User: The target is a DUF2835 domain-containing protein from Alteromonadaceae.

Target sequence: MKIYFFNLRLSYEECRPLYLGTVQNMIVRTDSGERVQLPVANLRPYVEMQGLQGRFRLMVNEQNKIHSLERVS

Starting antibody Fv, numbered sequentially along each chain: VH: EVKLVESGGGLVKPGGSLKLSCTASGITLSNYAISWVRQIPEKRLEWVASIAISGDTDYPDSVKGRFTISRDNVRNILYLQMSSLRSEDTALYYCARLGDKTYWGQGTLVTVSS VL: DIVMTQAAFSNPVTLGTSASISCRSTKSLLHEDGDNFLYWYLQKPGQSPQLLIYQNSKRASGVPDRFSSSGSGTDFTLRISRVEAEDVGVYYCAQLLDVPYTFGGGTKLEIK

The two are predicted to dock like this:
């Protein structure tokens, strides 16, 4: 299992494409410098009235398929 | 409130098959990695299957090739298809979200006996 | 596979005193971000397991502050200060770093 951490700080306006469905994926930069493409559907549960904020833990298998994505703070 | 409710346990003969179900409410199963964990009463816990957000599955060697985890995203139900059952598979089977936020069902008993 | 080892029994404790439960892993559970992928569960008689401690350092929601865990890497200790009657049960450590996920054999806490 590979484990990555990243932070997001998106305003509500920046989140509109995520929940309106106008984009399907986004790229995040991990703490260790990797650029990782994520389905926006996996982030949608964390969108709140003030936007999308937090530190996230991404776990992927050896084939780089998402195992889990969780907000940890 | 998150609830996980297992069903489908029972008595089965060695070599037989059984399909367990876990009905979830208060949680959307497709958003998380979900697992099956078994326990011989008052004994060790053993992880036996996980399904990732991606749909990829993992199993320990003890059940690989005999057990299949699957998920119905529309009905929000997790399944464990067990085949080629052995007496050592006798256990209480829990549906669980493991990790920093953990939820367990009540378990469903599987007894494999002649 | 990562093997998790616990003693099967703690020494019986007097109510209001402290208890310690040890857990050892065959591989370091420390991630480079400083977190240990070590989890503690309590199974009270007749109940499903319940999470006490996650990432060896953080209490799950609703868990009193008399529960804490220390250690890092391969050696971990759950400490229960001021033991209460409701703390009776079996305590399991688990690692969620690598598949297969593995649990310790459990340590039964008994009150004198």
């Amino acid at each position: 299992m590979k484990i990555y951490f990243f932070n997001l700080r998106l305003s509500y306006e920046e989140c509109r494409p995520l929940y309106l469905g106008t984009v399907q994926n986004m790229i995040v930069r991990t703490d260790s410098g990797e650029r990782v493409q994520l389905p926006v559907a996996n982030l949608r549960p964390y969108v709140e009235m003030q936007g999308l904020q937090g530190r996230f833990r991404l776990m992927v298998n050896e084939q780089n398929k998402i195992h889990s994505l969780e907000r940890v703070s | 409130e998150v609830k996980l409710v297992e069903s489908g346990g029972g008595l089965v003969k060695p070599g037989g098959s059984l399909k367990l179900s876990c009905t979830a409410s208060g949680i959307t199963l497709s958003n998380y990695a979900i697992s099956w964990v078994r326990q011989i009463p008052e004994k060790r816990l053993e992880w036996v299957a996980s399904i990732a957000i991606s749909g990829d599955t993992d199993y320990p060697d003890s059940v690989k090739g005999r057990f299949t985890i699957s998920r119905d995203n529309v009905r929000n139900i997790l399944y464990l298809q067990m085949s080629s059952l052995r007496s050592e598979d006798t256990a209480l089977y829990y549906c669980a979200r493991l990790g920093d936020k953990t939820y367990w069902g009540q378990g469903t008993l599987v007894t494999v006996s002649s | 596979d990562i093997v998790m080892t616990q003693a099967a029994f703690s020494n019986p404790v007097t109510l209001g005193t402290s208890a310690s439960i040890s857990c050892r892993s065959t591989k370091s559970l420390l991630h480079e971000d400083g977190d240990n992928f070590l989890y503690w569960y309590l199974q009270k008689p007749g109940q499903s397991p319940q999470l006490l401690i996650y990432q060896n350092s953080k209490r799950a929601s609703g868990v009193p502050d008399r529960f804490s865990s220390s250690g890092s890497g391969t050696d971990f200790t759950l400490r229960i200060s001021r033991v209460e009657a409701e703390d009776v049960g079996v305590y399991y450590c688990a690692q969620l770093l690598d598949v297969p996920y593995t649990f310790g054999g459990g340590t039964k806490l008994e009150i004198k």

All structures and binding effects here are computed by a model rather than measured.

If we change light-chain His31 to Tyr, should we expect the binder to improve?

Model: Yes, improvement is predicted. Histidine in this CDR-L1 position rests against the target's Ile3 and Phe5. Tyrosine keeps both contacts and adds a hydrogen bond to the Ile3 backbone, which probably explains the gain. This candidate becomes the running best.

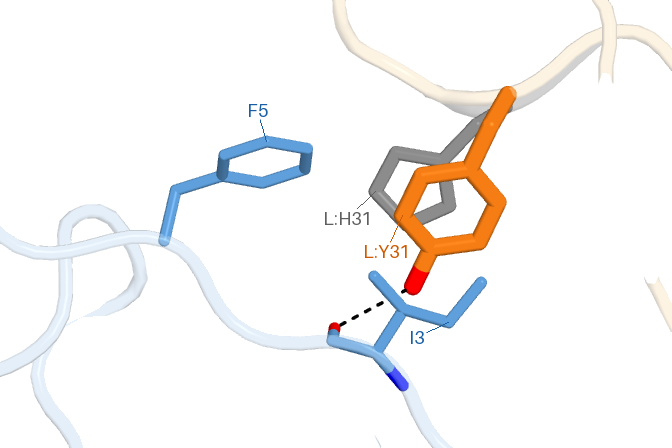
Light-chain His31 to Tyr beside target Ile3 and Phe5, with the old side chain gray, the new orange and the target blue. These views use one predicted model apiece and draw its polar contacts as dashes; only those that persist from model to model count as bonds in the text.

User: How would you describe the impact of heavy-chain Asp100 to Phe?

Model: Strongly negative, most likely. This CDR-H3 aspartate forms a salt bridge with the target's Arg57, despite lying near Glu70's like charge. Phenylalanine is bulky and uncharged, and the model finds no convincing complex.

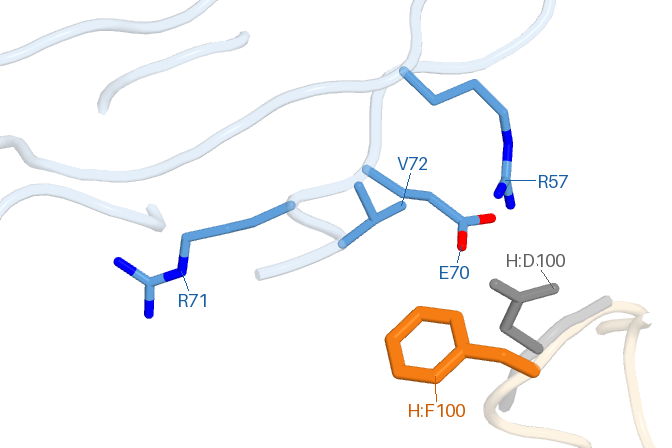
Heavy-chain Asp100 to Phe, overlaid on the earlier pose near target Arg57 and Glu70.

User: For heavy-chain Arg97 to Met, which way does binding move?

Model: Sharply downward, by prediction. This CDR-H3 arginine pairs with the target's Glu70. Methionine cannot form that salt bridge, which may be why no reliable pose emerges.

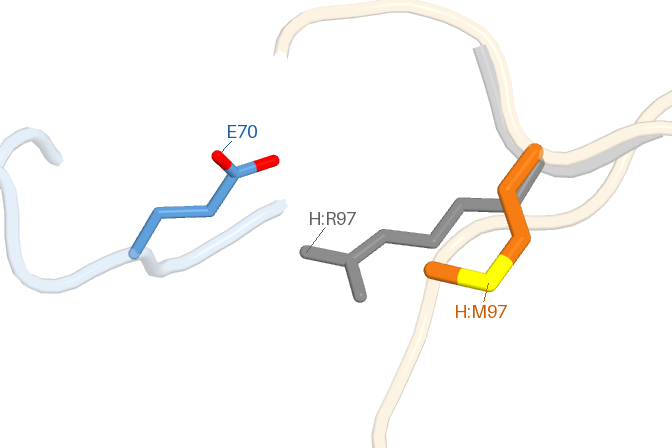
Heavy-chain Arg97 to Met, overlaid on the earlier pose near target Glu70.

User: Might light-chain Leu97 to Ile bind more poorly?

Model: No; predicted binding is similar. Leucine in CDR-L3 only grazes the target's Met1, Ile3 and Met59. Isoleucine settles against Ile3 without evident benefit, so leucine stays.

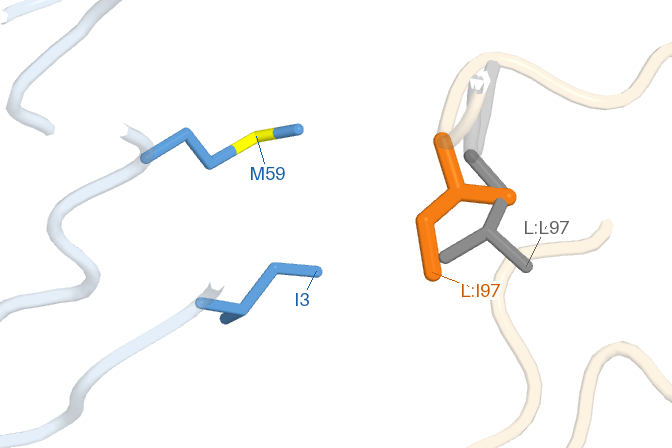
Light-chain Leu97 to Ile beside target Ile3 and Met59.

User: Should light-chain Phe37 to Ser and Tyr39 to Asp go into affinity maturation together?

Model: No; they are predicted to undermine binding badly. Phe37 lies against the target's Ile3 and Arg57, while Tyr39 brushes Arg57. Removing both rings plausibly strips away packing, though neither change can be blamed individually.

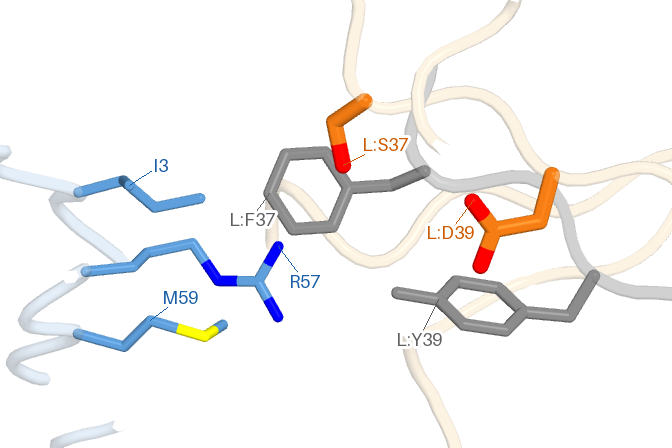
Light-chain Phe37 to Ser and Tyr39 to Asp near target Ile3, Arg57 and Met59.

User: Describe the change in predicted affinity from heavy-chain Ser54 to Trp.

Model: Predicted affinity falls steeply. This CDR-H2 serine nestles against the target's Lys65 and Ile66, hydrogen-bonding to the Ile66 backbone through both its own backbone and its hydroxyl. Tryptophan lacks the hydroxyl and is probably too large.

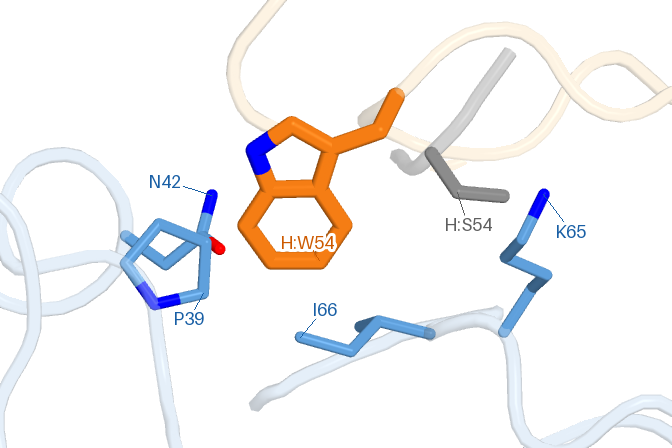
Heavy-chain Ser54 to Trp, overlaid on the earlier pose near target Asn42, Lys65 and Ile66.

User: Should we expect improvement from heavy-chain Tyr32 to Ser with Ser54 to Val?

Model: No, expect a large decline. Tyr32 in CDR-H1 only skims the target's Tyr46, while valine removes Ser54's hydroxyl bond to Ile66. That fits a need for serine there, but losing the ring could also matter.

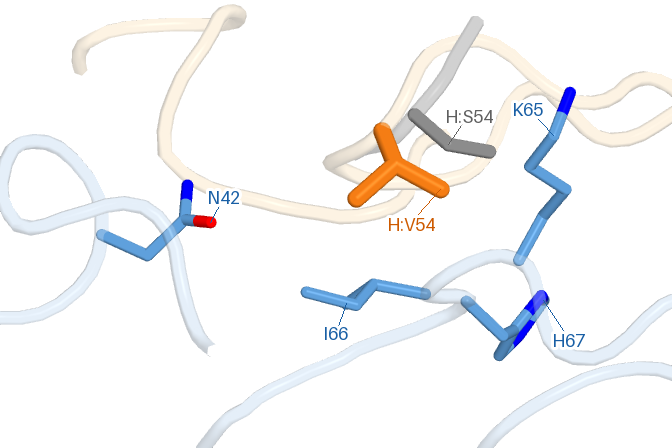
Heavy-chain Ser54 to Val, overlaid on the earlier pose near target Lys65 and Ile66.

User: What is the impact of light-chain Tyr31 to His, Asp33 to Ser and Asp35 to Val?

Model: Very negative, most likely. The changes remove the tyrosine that bonds to the target's Ile3 and the Asp33 charge that pairs with Arg55. Asp35 has no lasting contact. With no credible pose, their shares remain unclear.

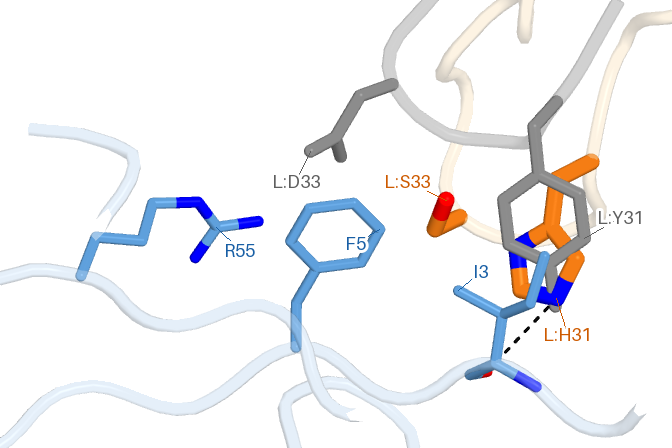
Light-chain Tyr31 to His and Asp33 to Ser near target Ile3, Phe5 and Arg55.

User: Which direction does binding take with heavy-chain Asn31 to Phe, Ala33 to Ser and Thr102 to Gln?

Model: Far downward, in the model. Asn31 grazes the target's Pro45, Ala33 sits against His67, and Thr102 makes no consistent contact. Added bulk near Pro45 or polarity beside His67 might be responsible, but the contacts don't settle it.

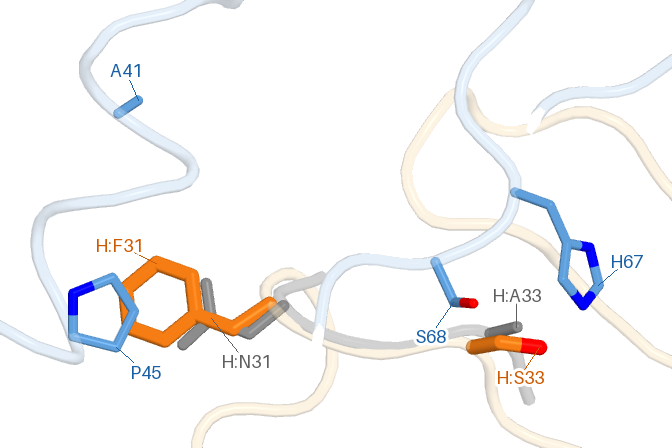
Heavy-chain Asn31 to Phe and Ala33 to Ser near target Pro45 and His67.

User: Might light-chain Tyr39 to Trp bind more poorly?

Model: Yes, much poorer binding is expected. Tyrosine's faint contact with the target's Arg57 doesn't explain so large a loss. Perhaps the bigger ring disturbs the surrounding antibody loops.

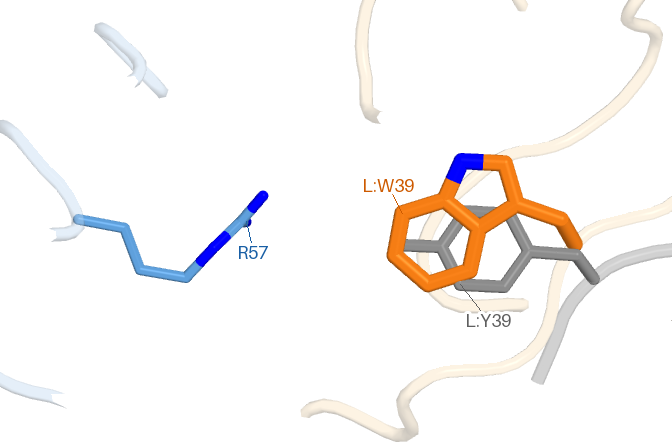
Light-chain Tyr39 to Trp beside target Arg57.

User: Should heavy-chain Ile53 to Val with light-chain Asp33 to Asn go forward?

Model: No; predicted binding suffers severely. Ile53 lies along the target's Ile66, His67 and Ser68, with a backbone hydrogen bond to His67, and valine offers less packing surface. Asparagine cannot keep Asp33's salt bridge to Arg55, though it removes a like charge near the target's Asp31. Either change could be responsible.

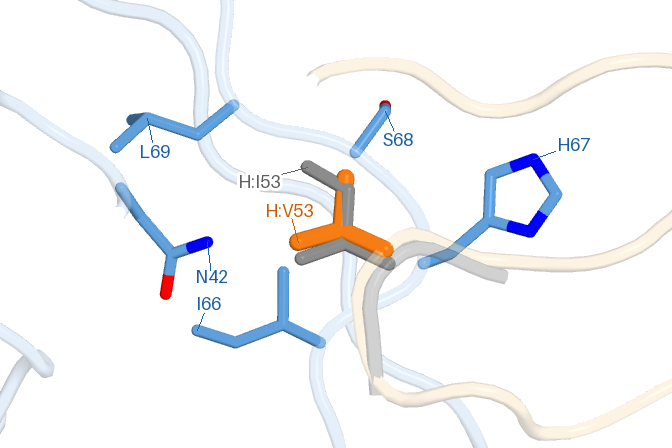
Heavy-chain Ile53 to Val near target Ile66, His67 and Ser68.

User: What happens to predicted affinity with heavy-chain Ser54 to Gly and Asp100 to Glu?

Model: Predicted affinity falls. Glycine keeps the backbone bond to the target's Ile66 but loses serine's packing and hydroxyl bond. Glutamate still pairs with Arg57 and now presses against Val72 and the like-charged Glu70. Elsewhere, light-chain Phe37 gains contact with Phe5, while light-chain Asp98 loses its hydrogen bond to Met1.

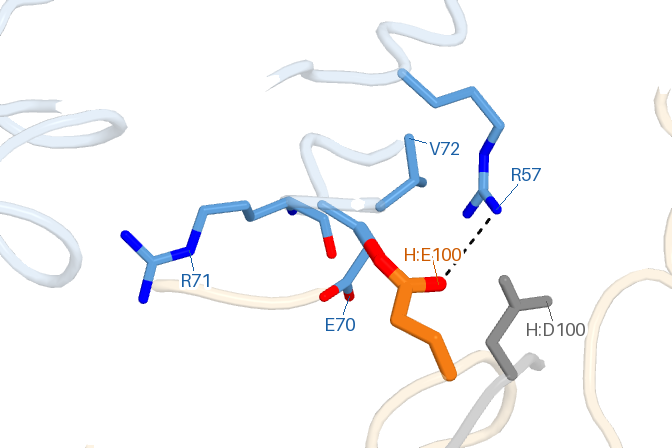
Heavy-chain Asp100 to Glu near target Arg57, Glu70 and Val72.

User: If we introduce heavy-chain Tyr32 to Phe and Ala33 to Pro, should the binder improve?

Model: Yes, improvement is expected. Phenylalanine skims the target's Tyr46 just as tyrosine does. Proline keeps alanine's contact with His67, adds Ser68 and may stiffen the loop. Heavy-chain Ile53 also trades packing on His67 for Asn42. The pair shares the credit and enters the running best.

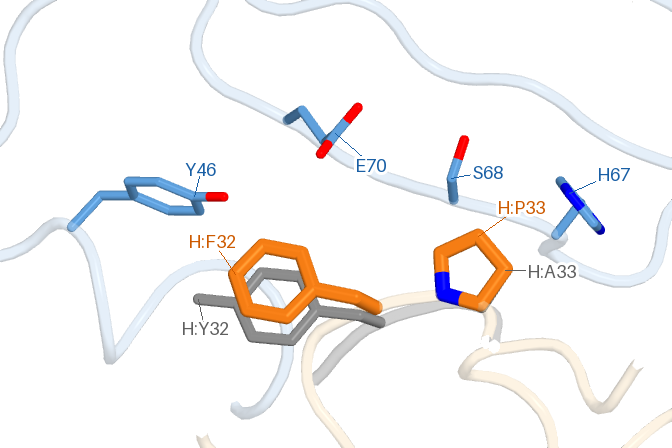
Heavy-chain Tyr32 to Phe and Ala33 to Pro near target Tyr46, His67 and Ser68.

User: How would you describe the impact of heavy-chain Ile53 to Leu with light-chain Val99 to Thr and Pro100 to Lys?

Model: Positive, most likely. Leucine retains isoleucine's contacts with the target's Asn42, Ile66 and Ser68 and the backbone bond to His67, while restoring packing on His67. Threonine rests on Met1, which valine only brushes, and neither residue at light-chain 100 holds a contact. Better packing may outweigh the loss of light-chain Asp98's bond to Met1. All three join the running best.

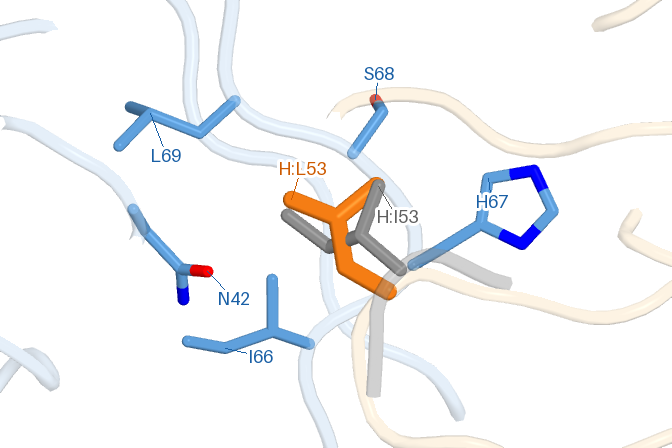
Heavy-chain Ile53 to Leu near target Asn42, Ile66, His67 and Ser68.

User: For heavy-chain Pro33 to Ala with light-chain Tyr31 to His, which way does binding go?

Model: Downward, by prediction. Alanine keeps the target's His67 but loses Ser68, and histidine touches Ile3 without bonding to its backbone. Both reversals surrender contacts gained earlier.

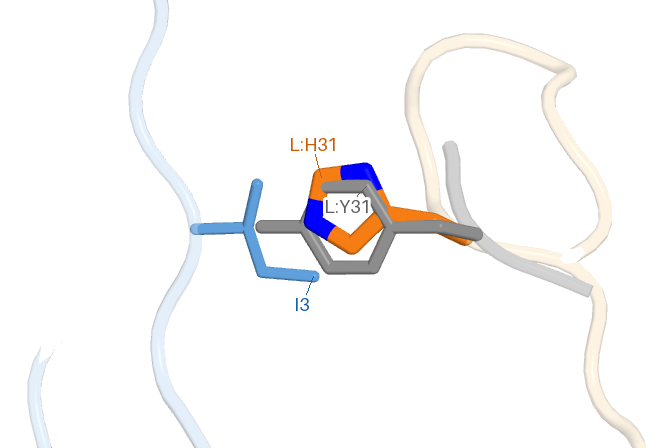
Light-chain Tyr31 to His beside target Ile3.

User: Might heavy-chain Asp100 to Ser with light-chain Tyr31 to Gln bind more poorly?

Model: Yes, poorer binding is expected. Serine swaps the salt bridge with the target's Arg57 for a hydrogen bond to Glu70, and heavy-chain Arg97 loses its own bridge to Glu70. Glutamine touches Ile3 but lacks tyrosine's backbone bond. The running best stands.

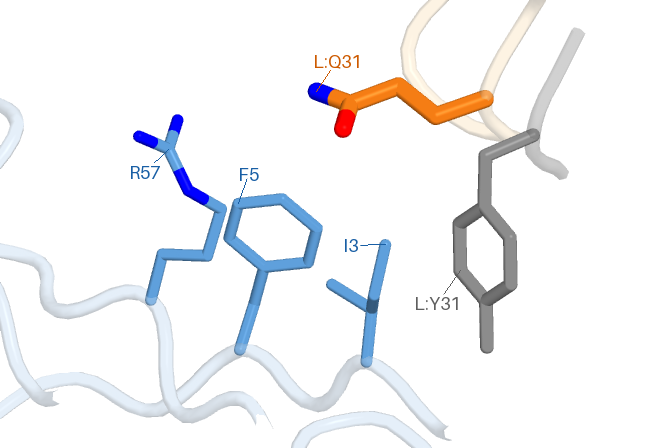
Light-chain Tyr31 to Gln near target Ile3, Phe5 and Arg57.

User: Which design comes out best, and what does this target want?

Model: The best carries heavy-chain Phe32, Pro33 and Leu53 with light-chain Tyr31, Thr99 and Lys100. It is confidently modelled and predicted to bind far better than the start.

Its sequence: VH: EVKLVESGGGLVKPGGSLKLSCTASGITLSNFPISWVRQIPEKRLEWVASIALSGDTDYPDSVKGRFTISRDNVRNILYLQMSSLRSEDTALYYCARLGDKTYWGQGTLVTVSS VL: DIVMTQAAFSNPVTLGTSASISCRSTKSLLYEDGDNFLYWYLQKPGQSPQLLIYQNSKRASGVPDRFSSSGSGTDFTLRISRVEAEDVGVYYCAQLLDTKYTFGGGTKLEIK

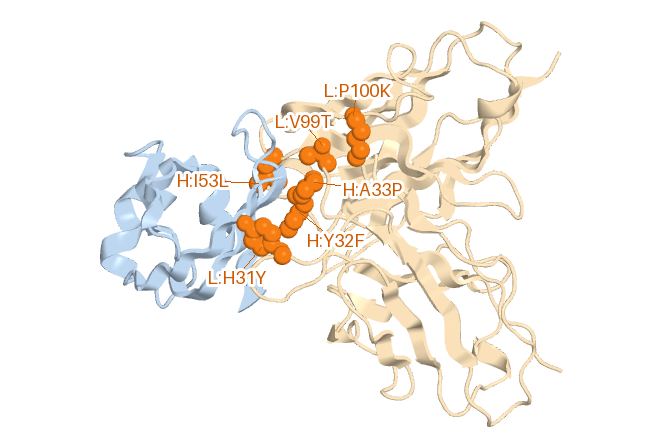
The final complex, target pale blue and binder pale orange, with changed side chains as orange spheres.

The predictions favor close packing along the target's Lys65 to Ser68. Heavy-chain Pro33 and Leu53 supply nonpolar surface, small Ser54 supplies a hydroxyl, and the backbones of residues 53 and 54 hydrogen-bond to the target's. Heavy-chain Asp56 and light-chain Tyr101 add bonds to Asn61 and His67, though neither is varied.

They also favor complementary charges, with heavy-chain Arg97 facing the target's Glu70 and heavy-chain Asp100 facing Arg57. Around the target's Ile3 they favor aromatic rings: light-chain Phe37, and light-chain Tyr31 with its bond to the backbone.

They disfavor neutralizing either heavy-chain charge or putting tryptophan at heavy-chain 54 or light-chain 39. Light-chain Asp33 also seems worth keeping, although that evidence comes only from combined changes.